Mutating an antibody Fv against a Caudoviricetes helix-turn-helix protein

The starting design was an antibody Fv, made of heavy-chain (HC) and light-chain (LC) variable domains: VH: EVQLQESGPSLVKPSQTLSLTCSVTGDSVSEEPWSWIRKFPGNKLEYMGYINIDGSTYYHPSLKSRISITRDTSKNQYYLQLNSVTTEDTATYYCASTTGDVWGAGTTVTVSS VL: DIVLTQSPATLSVTPGDSVSLSCRASQSVGKLLHWYQQKSHESPRLLIKYATIRASGIPSRFSGSGSGTDFTLSINSVETEDFGMYFCQQVSGYPPTFGGGTKLEIK

Its target was a helix-turn-helix DNA binding domain protein from Caudoviricetes: MSTDAARLASLARRDRVITAVEDLLEVGAGLHDVLAAVGRDYGSLRRTLKGAGRLDLMLKLKAMQEADTARLNYALGRQWQA

Predicted structure:
Amino acid sequence: MSTDAARLASLARRDRVITAVEDLLEVGAGLHDVLAAVGRDYGSLRRTLKGAGRLDLMLKLKAMQEADTARLNYALGRQWQA
Amino acid sequence: EVQLQESGPSLVKPSQTLSLTCSVTGDSVSEEPWSWIRKFPGNKLEYMGYINIDGSTYYHPSLKSRISITRDTSKNQYYLQLNSVTTEDTATYYCASTTGDVWGAGTTVTVSS
Amino acid sequence: DIVLTQSPATLSVTPGDSVSLSCRASQSVGKLLHWYQQKSHESPRLLIKYATIRASGIPSRFSGSGSGTDFTLSINSVETEDFGMYFCQQVSGYPPTFGGGTKLEIK
Repeated sequence: MSTDAARLASLARRDRVITAVEDLLEVGAGLHDVLAAVGRDYGSLRRTLKGAGRLDLMLKLKAMQEADTARLNYALGRQWQA
Repeated sequence: EVQLQESGPSLVKPSQTLSLTCSVTGDSVSEEPWSWIRKFPGNKLEYMGYINIDGSTYYHPSLKSRISITRDTSKNQYYLQLNSVTTEDTATYYCASTTGDVWGAGTTVTVSS
Repeated sequence: DIVLTQSPATLSVTPGDSVSLSCRASQSVGKLLHWYQQKSHESPRLLIKYATIRASGIPSRFSGSGSGTDFTLSINSVETEDFGMYFCQQVSGYPPTFGGGTKLEIK
């Protein structure tokens, strides 16, 4: 049985993730900056935001991912060039 | 509330390995990315690296050959190992959340004969 | 590495003065720049994240501005607890780097 402390820690962590997304969107940062700040991949972040009822942030992140896909693929290609 | 505390030796001899522990309370060490940062004499701060949620790491290029950051989920701790230290590694070492909003108190490590 | 140059190195003021601290980056970092305060014998404290956003619990007399290469931390009506070191940090490029700091001291 999980403790109230573990549940509260999980909720607080979710709020920190949402705040990081909101802050980076406000200043016009790119998707890779959001993912780096929260330490999560895109799918995990989207699941967190969906579970929190933040469809507005999910839509903004979807638009950001479409804009950033070529940059992410280029970065991964450079890692494998060695 | 997340809290971080560094522990380890305050004195290390040149050529030895510096090993530090960061104890994490208030959240799981595997649910956030965690960083090591050091401050040299003269107030110069250096970002050393981090460990991500998935266990992958990033290291400052100048340290990459001798640094290791690891974690132990069962103890809720993460670690810094810096091999082959010299007097230039004398600094105050901090563990911190990668977002920078939570820092440990810092531990001063002197590298001297 | 992206170099951050802070100026002035030392700023001597009387409580009640309003001050501005400069951080300049060797290349654009967008708004991906943080400001920290560090008082003697304490760990760094995040003041401003992403150039303009106050961190939780930070008094409104602190504000940040700038984008690209030129950034300013402003303190409106300095209080006695504000004296100490101030550092900027960029998180746009790897490695993340810090400025050399500005010491805010009592005149």

All structures and binding changes were predicted by computer, not measured in the lab. Numbering runs sequentially along each chain, and residues without an HC or LC label belong to the target.

The heavy chain met a basic stretch of target helix with the acidic residues of CDR-H1. HC D27 formed salt bridges with R13 and R16, HC E31 with R13, and HC E32 with R16. In CDR-H2, HC I53 rested against the loop residues G39 and R40.

The light chain covered a more mixed helical surface. In CDR-L2, LC Y50 lay against D23, L24 and V27, and LC I53 against D23, E26 and V27, while the framework residue LC K49 formed a salt bridge with D23. From CDR-L1, LC K31 touched V27 and LC L32 touched D33. Each candidate was compared with the reference, the best design up to that point.

1. In terms of binding the target, LC Y50L presumably made the binder far inferior to the reference. The tyrosine had covered D23, L24 and V27, but the leucine variant could not be placed reliably. Losing the broad ring may have weakened this patch, though there were no new contacts to inspect. The starting design remained the reference.

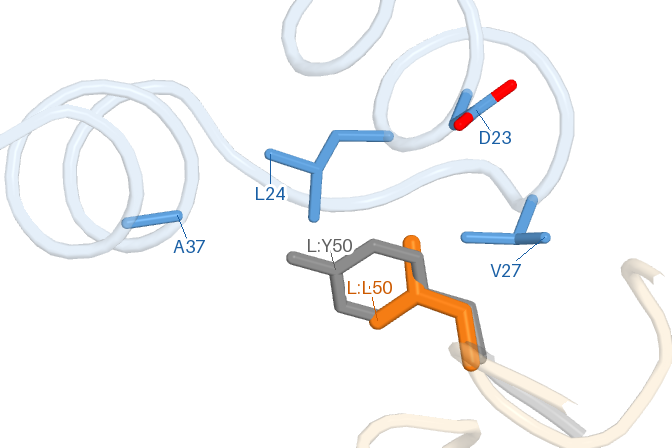
LC Y50L is shown with the old side chain in gray, the new one in orange, and target residues D23, L24, V27 and A37 in blue. Only one of the repeated predictions is pictured each time, with dashes for its possible hydrogen bonds; the text goes by what most predictions agree on, which may be fewer bonds.

2. Against the target, the HC G26L/LC I53L variant was predicted to perform worse than the reference and was dropped. HC position 26, in CDR-H1, only grazed A9 as either residue, and LC L53 met D23, E26 and V27 as isoleucine had. The contacts did not explain the loss, and neither mutation could be singled out.

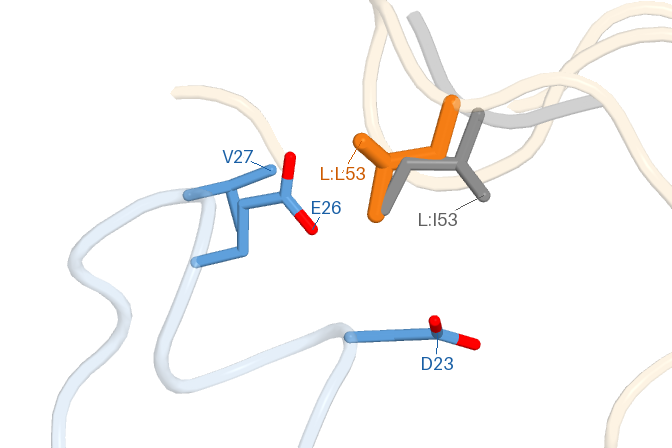
LC I53L is shown beside target residues D23, E26 and V27.

3. Introduced into the reference, HC T98K produced a predicted gain in binding and was carried forward. This CDR-H3 threonine had made no lasting contact, whereas the lysine hydrogen-bonded to the backbone of A36. Its longer side chain probably brought a donor within reach of the carbonyl oxygen. The gain came even though HC D27 lost its packing against R13 and HC E31 its salt bridge to that arginine.

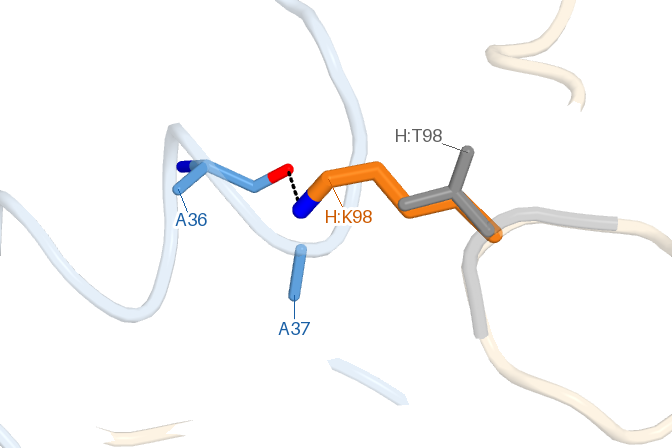
HC T98K is shown with target residues A36 and A37.

4. The LC K31L/LC I53N mutant was classified by prediction as strongly affinity-reducing and was set aside. Both original side chains had leaned on V27, with the isoleucine also meeting D23 and E26, and no dependable binding pose emerged afterward. A polar asparagine may have suited the nonpolar V27 poorly, but removing the lysine could also have been responsible.

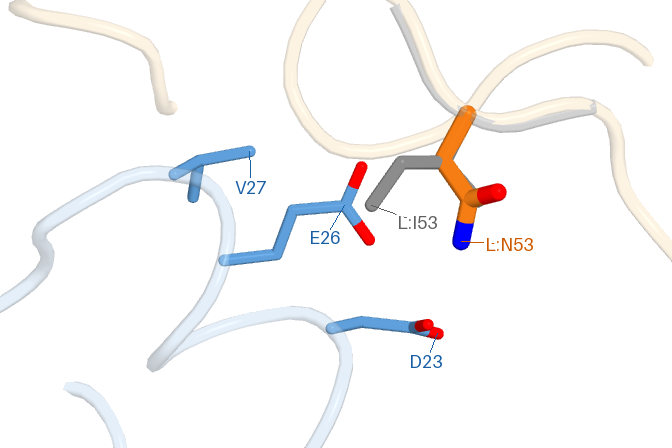
LC I53N is laid onto the earlier design's pose, next to target residues D23, E26 and V27.

5. The sequence containing HC I53V/LC I53L was expected to bind the target more loosely, and the reference stood. The shorter HC V53 still met G39 and R40, while LC L53 kept D23 and V27 but lost E26. Both candidates carrying LC I53L had fallen behind, suggesting that isoleucine's branching fitted better there, although neither isolated that mutation.

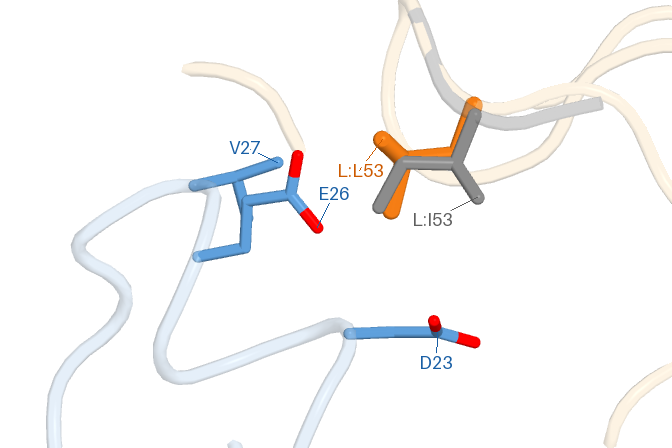
LC I53L appears with target residues D23, E26 and V27.

6. For target binding, LC Y50L presumably left the binder on par with the reference, and it was not adopted. Leucine took over the tyrosine's contacts with D23, L24 and V27, while LC I53 lost touch with E26. This candidate differed from the first only by HC T98K, so the added heavy-chain anchor may have made the aromatic ring dispensable.

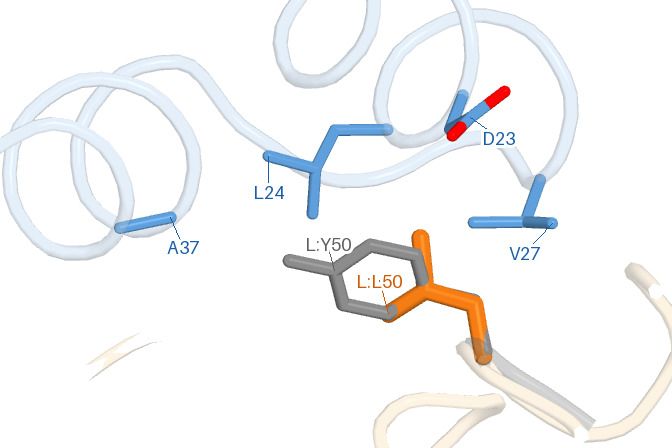
LC Y50L is shown among target residues D23, L24, V27 and A37.

7. The HC P33Q variant was predicted to perform better against the target and became the reference. The CDR-H1 proline had rested on V38. Glutamine instead lay against G39 and hydrogen-bonded to the backbone of A37. Carbonyl oxygens are often left exposed where a helix gives way to a loop, and glutamine's amide, unlike proline, can donate to them, which plausibly accounted for the gain.

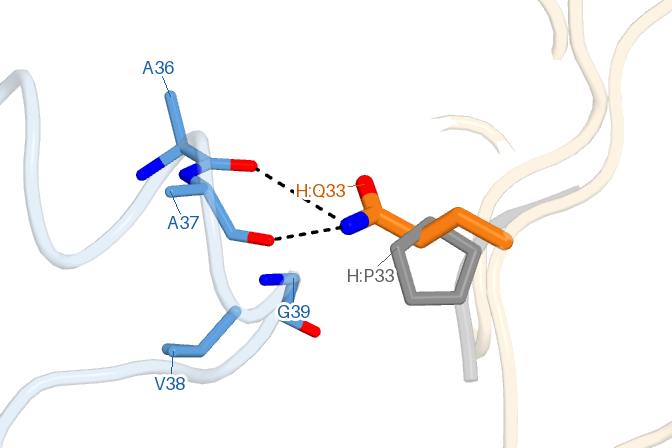
HC P33Q is shown alongside target residues A36, A37, V38 and G39.

8. Placed in the reference, LC K31R produced a computed loss in binding and was discarded. Arginine kept both the positive charge and the lysine's contact with V27. Across the interface, the HC Q33 hydrogen bond moved from the backbone of A37 to that of G39. These contacts offered no clear reason for the loss.

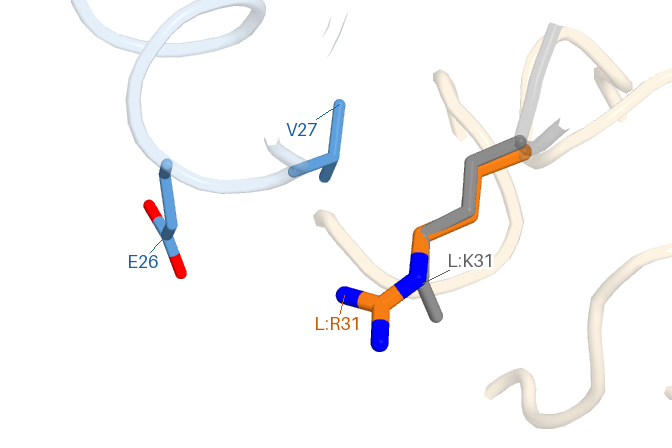
LC K31R is shown near target residues E26 and V27.

9. The HC T99L/HC D101P mutant was classed as affinity-enhancing in the prediction, and both CDR-H3 mutations were kept. HC T99 had only brushed A37, whereas leucine settled against R16 and V17, where it could plausibly bury nonpolar surface on the valine and the arginine's aliphatic stem. HC position 101 had no persistent contact before or after, but proline may have shaped the loop, so the credit could not be divided. Elsewhere, HC E32 gained a salt bridge to R40, LC K49 gained packing against D23, and HC I53 lost G39. The HC Q33 hydrogen bond again moved from A37 to G39, so that shift alone did not signal a poorer design.

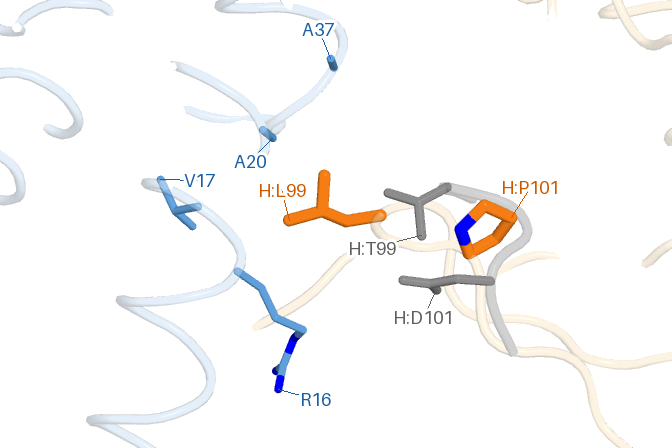
HC T99L/HC D101P is shown with target residues R16, V17, A20 and A37.

10. The sequence containing HC Q33V was modelled as binding far more loosely and was not retained. Glutamine had both packed against G39 and hydrogen-bonded to its backbone, while the short, nonpolar valine scarcely reached it. HC E32 also lost its packing against R13. New contacts from HC K98 to A37 and G39, and from HC L99 to V38, apparently could not compensate.

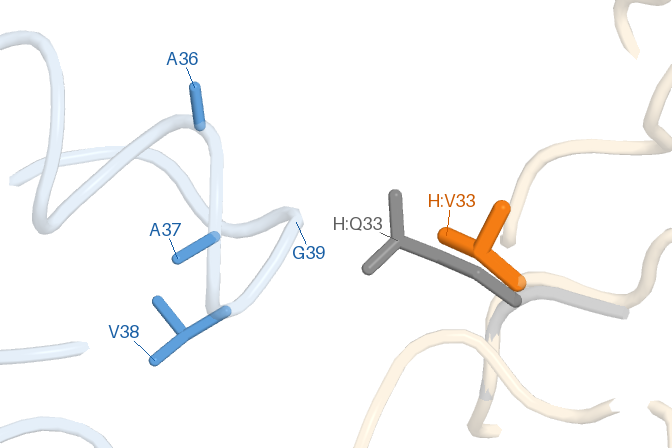
HC Q33V is shown beside target residues A36, A37, V38 and G39.

11. In terms of binding, LC G30S/LC Y50L presumably put the binder level with the reference, which stayed in place. Neither glycine nor serine at LC position 30, in CDR-L1, engaged the target consistently. Leucine again covered D23, L24 and V27, suggesting that nonpolar packing was enough there in this background.

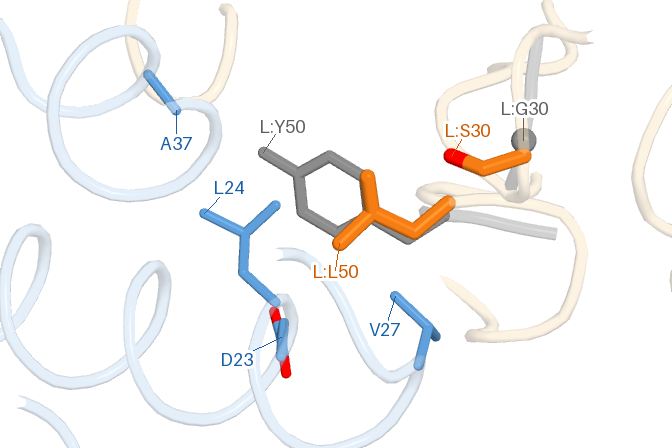
LC G30S/LC Y50L is shown with target residues D23, L24, V27 and A37.

12. Against the target, the HC Q33P variant was computed to perform worse than the reference, so glutamine stayed. Restoring the original proline removed the hydrogen bond to G39 and left only glancing contact with V38 and G39. HC L99 picked up V38, but HC E32 lost its salt bridge to R40. Glutamine's advantage had thus survived the changes in CDR-H3.

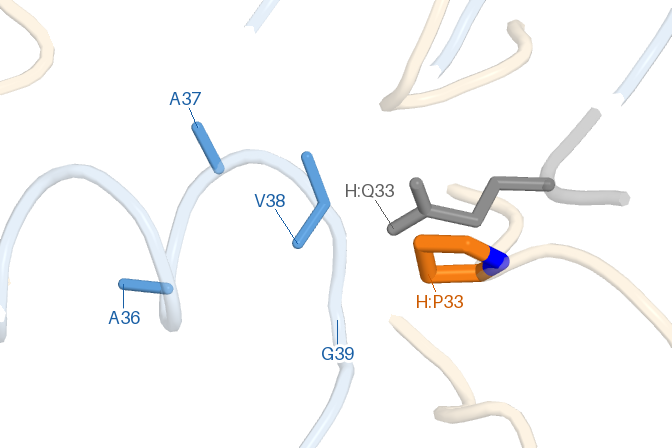
HC Q33P appears next to target residues A36, A37, V38 and G39.

13. Introduced into the reference, HC D27Y produced a large predicted loss in binding and was dropped. The aspartate had formed salt bridges with R13 and R16, and the tyrosine variant yielded no trustworthy placement on the target. Losing the negative charge beside these arginines was a likely cause, though the ring's bulk may have contributed.

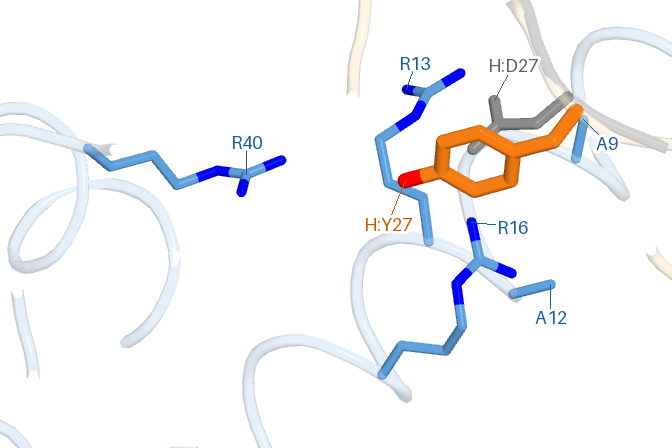
HC D27Y is laid onto the earlier design's pose, with target residues A9, A12, R13, R16 and R40.

14. The HC Q33I mutant was predicted to be affinity-reducing and was not kept. Isoleucine preserved the packing against G39 but could not supply glutamine's hydrogen bond. As with valine, HC L99 gained V38 and HC E32 lost its packing on R13. Better contact with G39 may explain why isoleucine cost less than valine, although proline also cost less while hardly touching it.

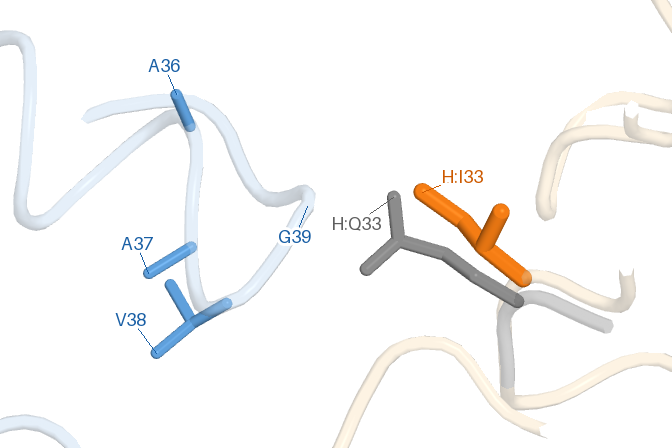
HC Q33I is shown with target residues A36, A37, V38 and G39.

15. The sequence containing LC Y50L was expected to bind about as tightly as the reference, and tyrosine was retained. Leucine once more matched its contacts with D23, L24 and V27. With LC G30S absent, this candidate indicated that the tolerance for leucine had not depended on the serine.

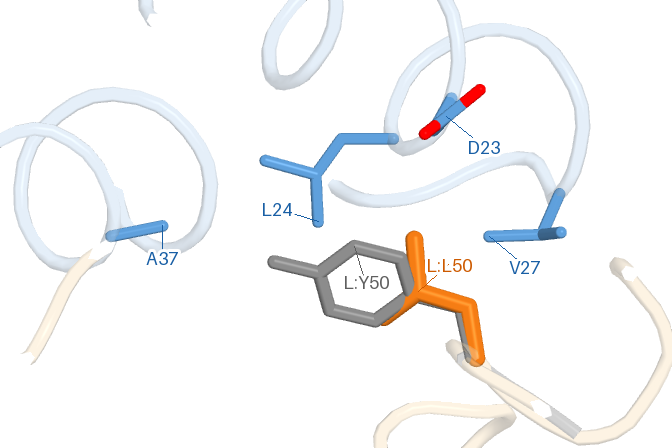
LC Y50L appears beside target residues D23, L24, V27 and A37.

The best design overall was candidate 9, carrying HC P33Q/T98K/T99L/D101P and an unchanged light chain: VH: EVQLQESGPSLVKPSQTLSLTCSVTGDSVSEEQWSWIRKFPGNKLEYMGYINIDGSTYYHPSLKSRISITRDTSKNQYYLQLNSVTTEDTATYYCASKLGPVWGAGTTVTVSS VL: DIVLTQSPATLSVTPGDSVSLSCRASQSVGKLLHWYQQKSHESPRLLIKYATIRASGIPSRFSGSGSGTDFTLSINSVETEDFGMYFCQQVSGYPPTFGGGTKLEIK

Its interface was modelled with confidence, and it was predicted to bind far better than the starting design.

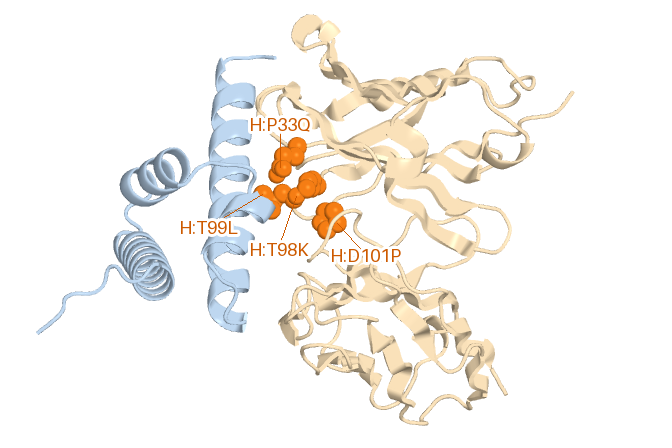
The whole final complex is shown with the target in pale blue, the binder in pale orange, and side chains that differ from the start as orange spheres.

Taken together, the predictions favored long hydrogen-bond donors facing the target backbone from A36 to G39, namely lysine at HC 98 and glutamine at HC 33. They also favored acidic residues near the target's arginines, with HC D27 bridging to R13 and R16 and HC E32, which was never mutated, bridging to R40. A nonpolar leucine at HC 99, lying on R16 and V17, was favored in combination with proline at HC 101.

On the light chain, the predictions favored preserving the packing on D23, L24, E26 and V27, supplied by LC Y50, LC I53 and LC K31 alongside the untested salt bridge from LC K49. Leucine could stand in at LC 50, without benefit, only in designs that already carried HC K98. The changes to avoid were proline, valine or isoleucine at HC 33, tyrosine at HC 27 and arginine at LC 31. Replacing LC I53 also looked unfavorable, though it was only ever changed together with another residue.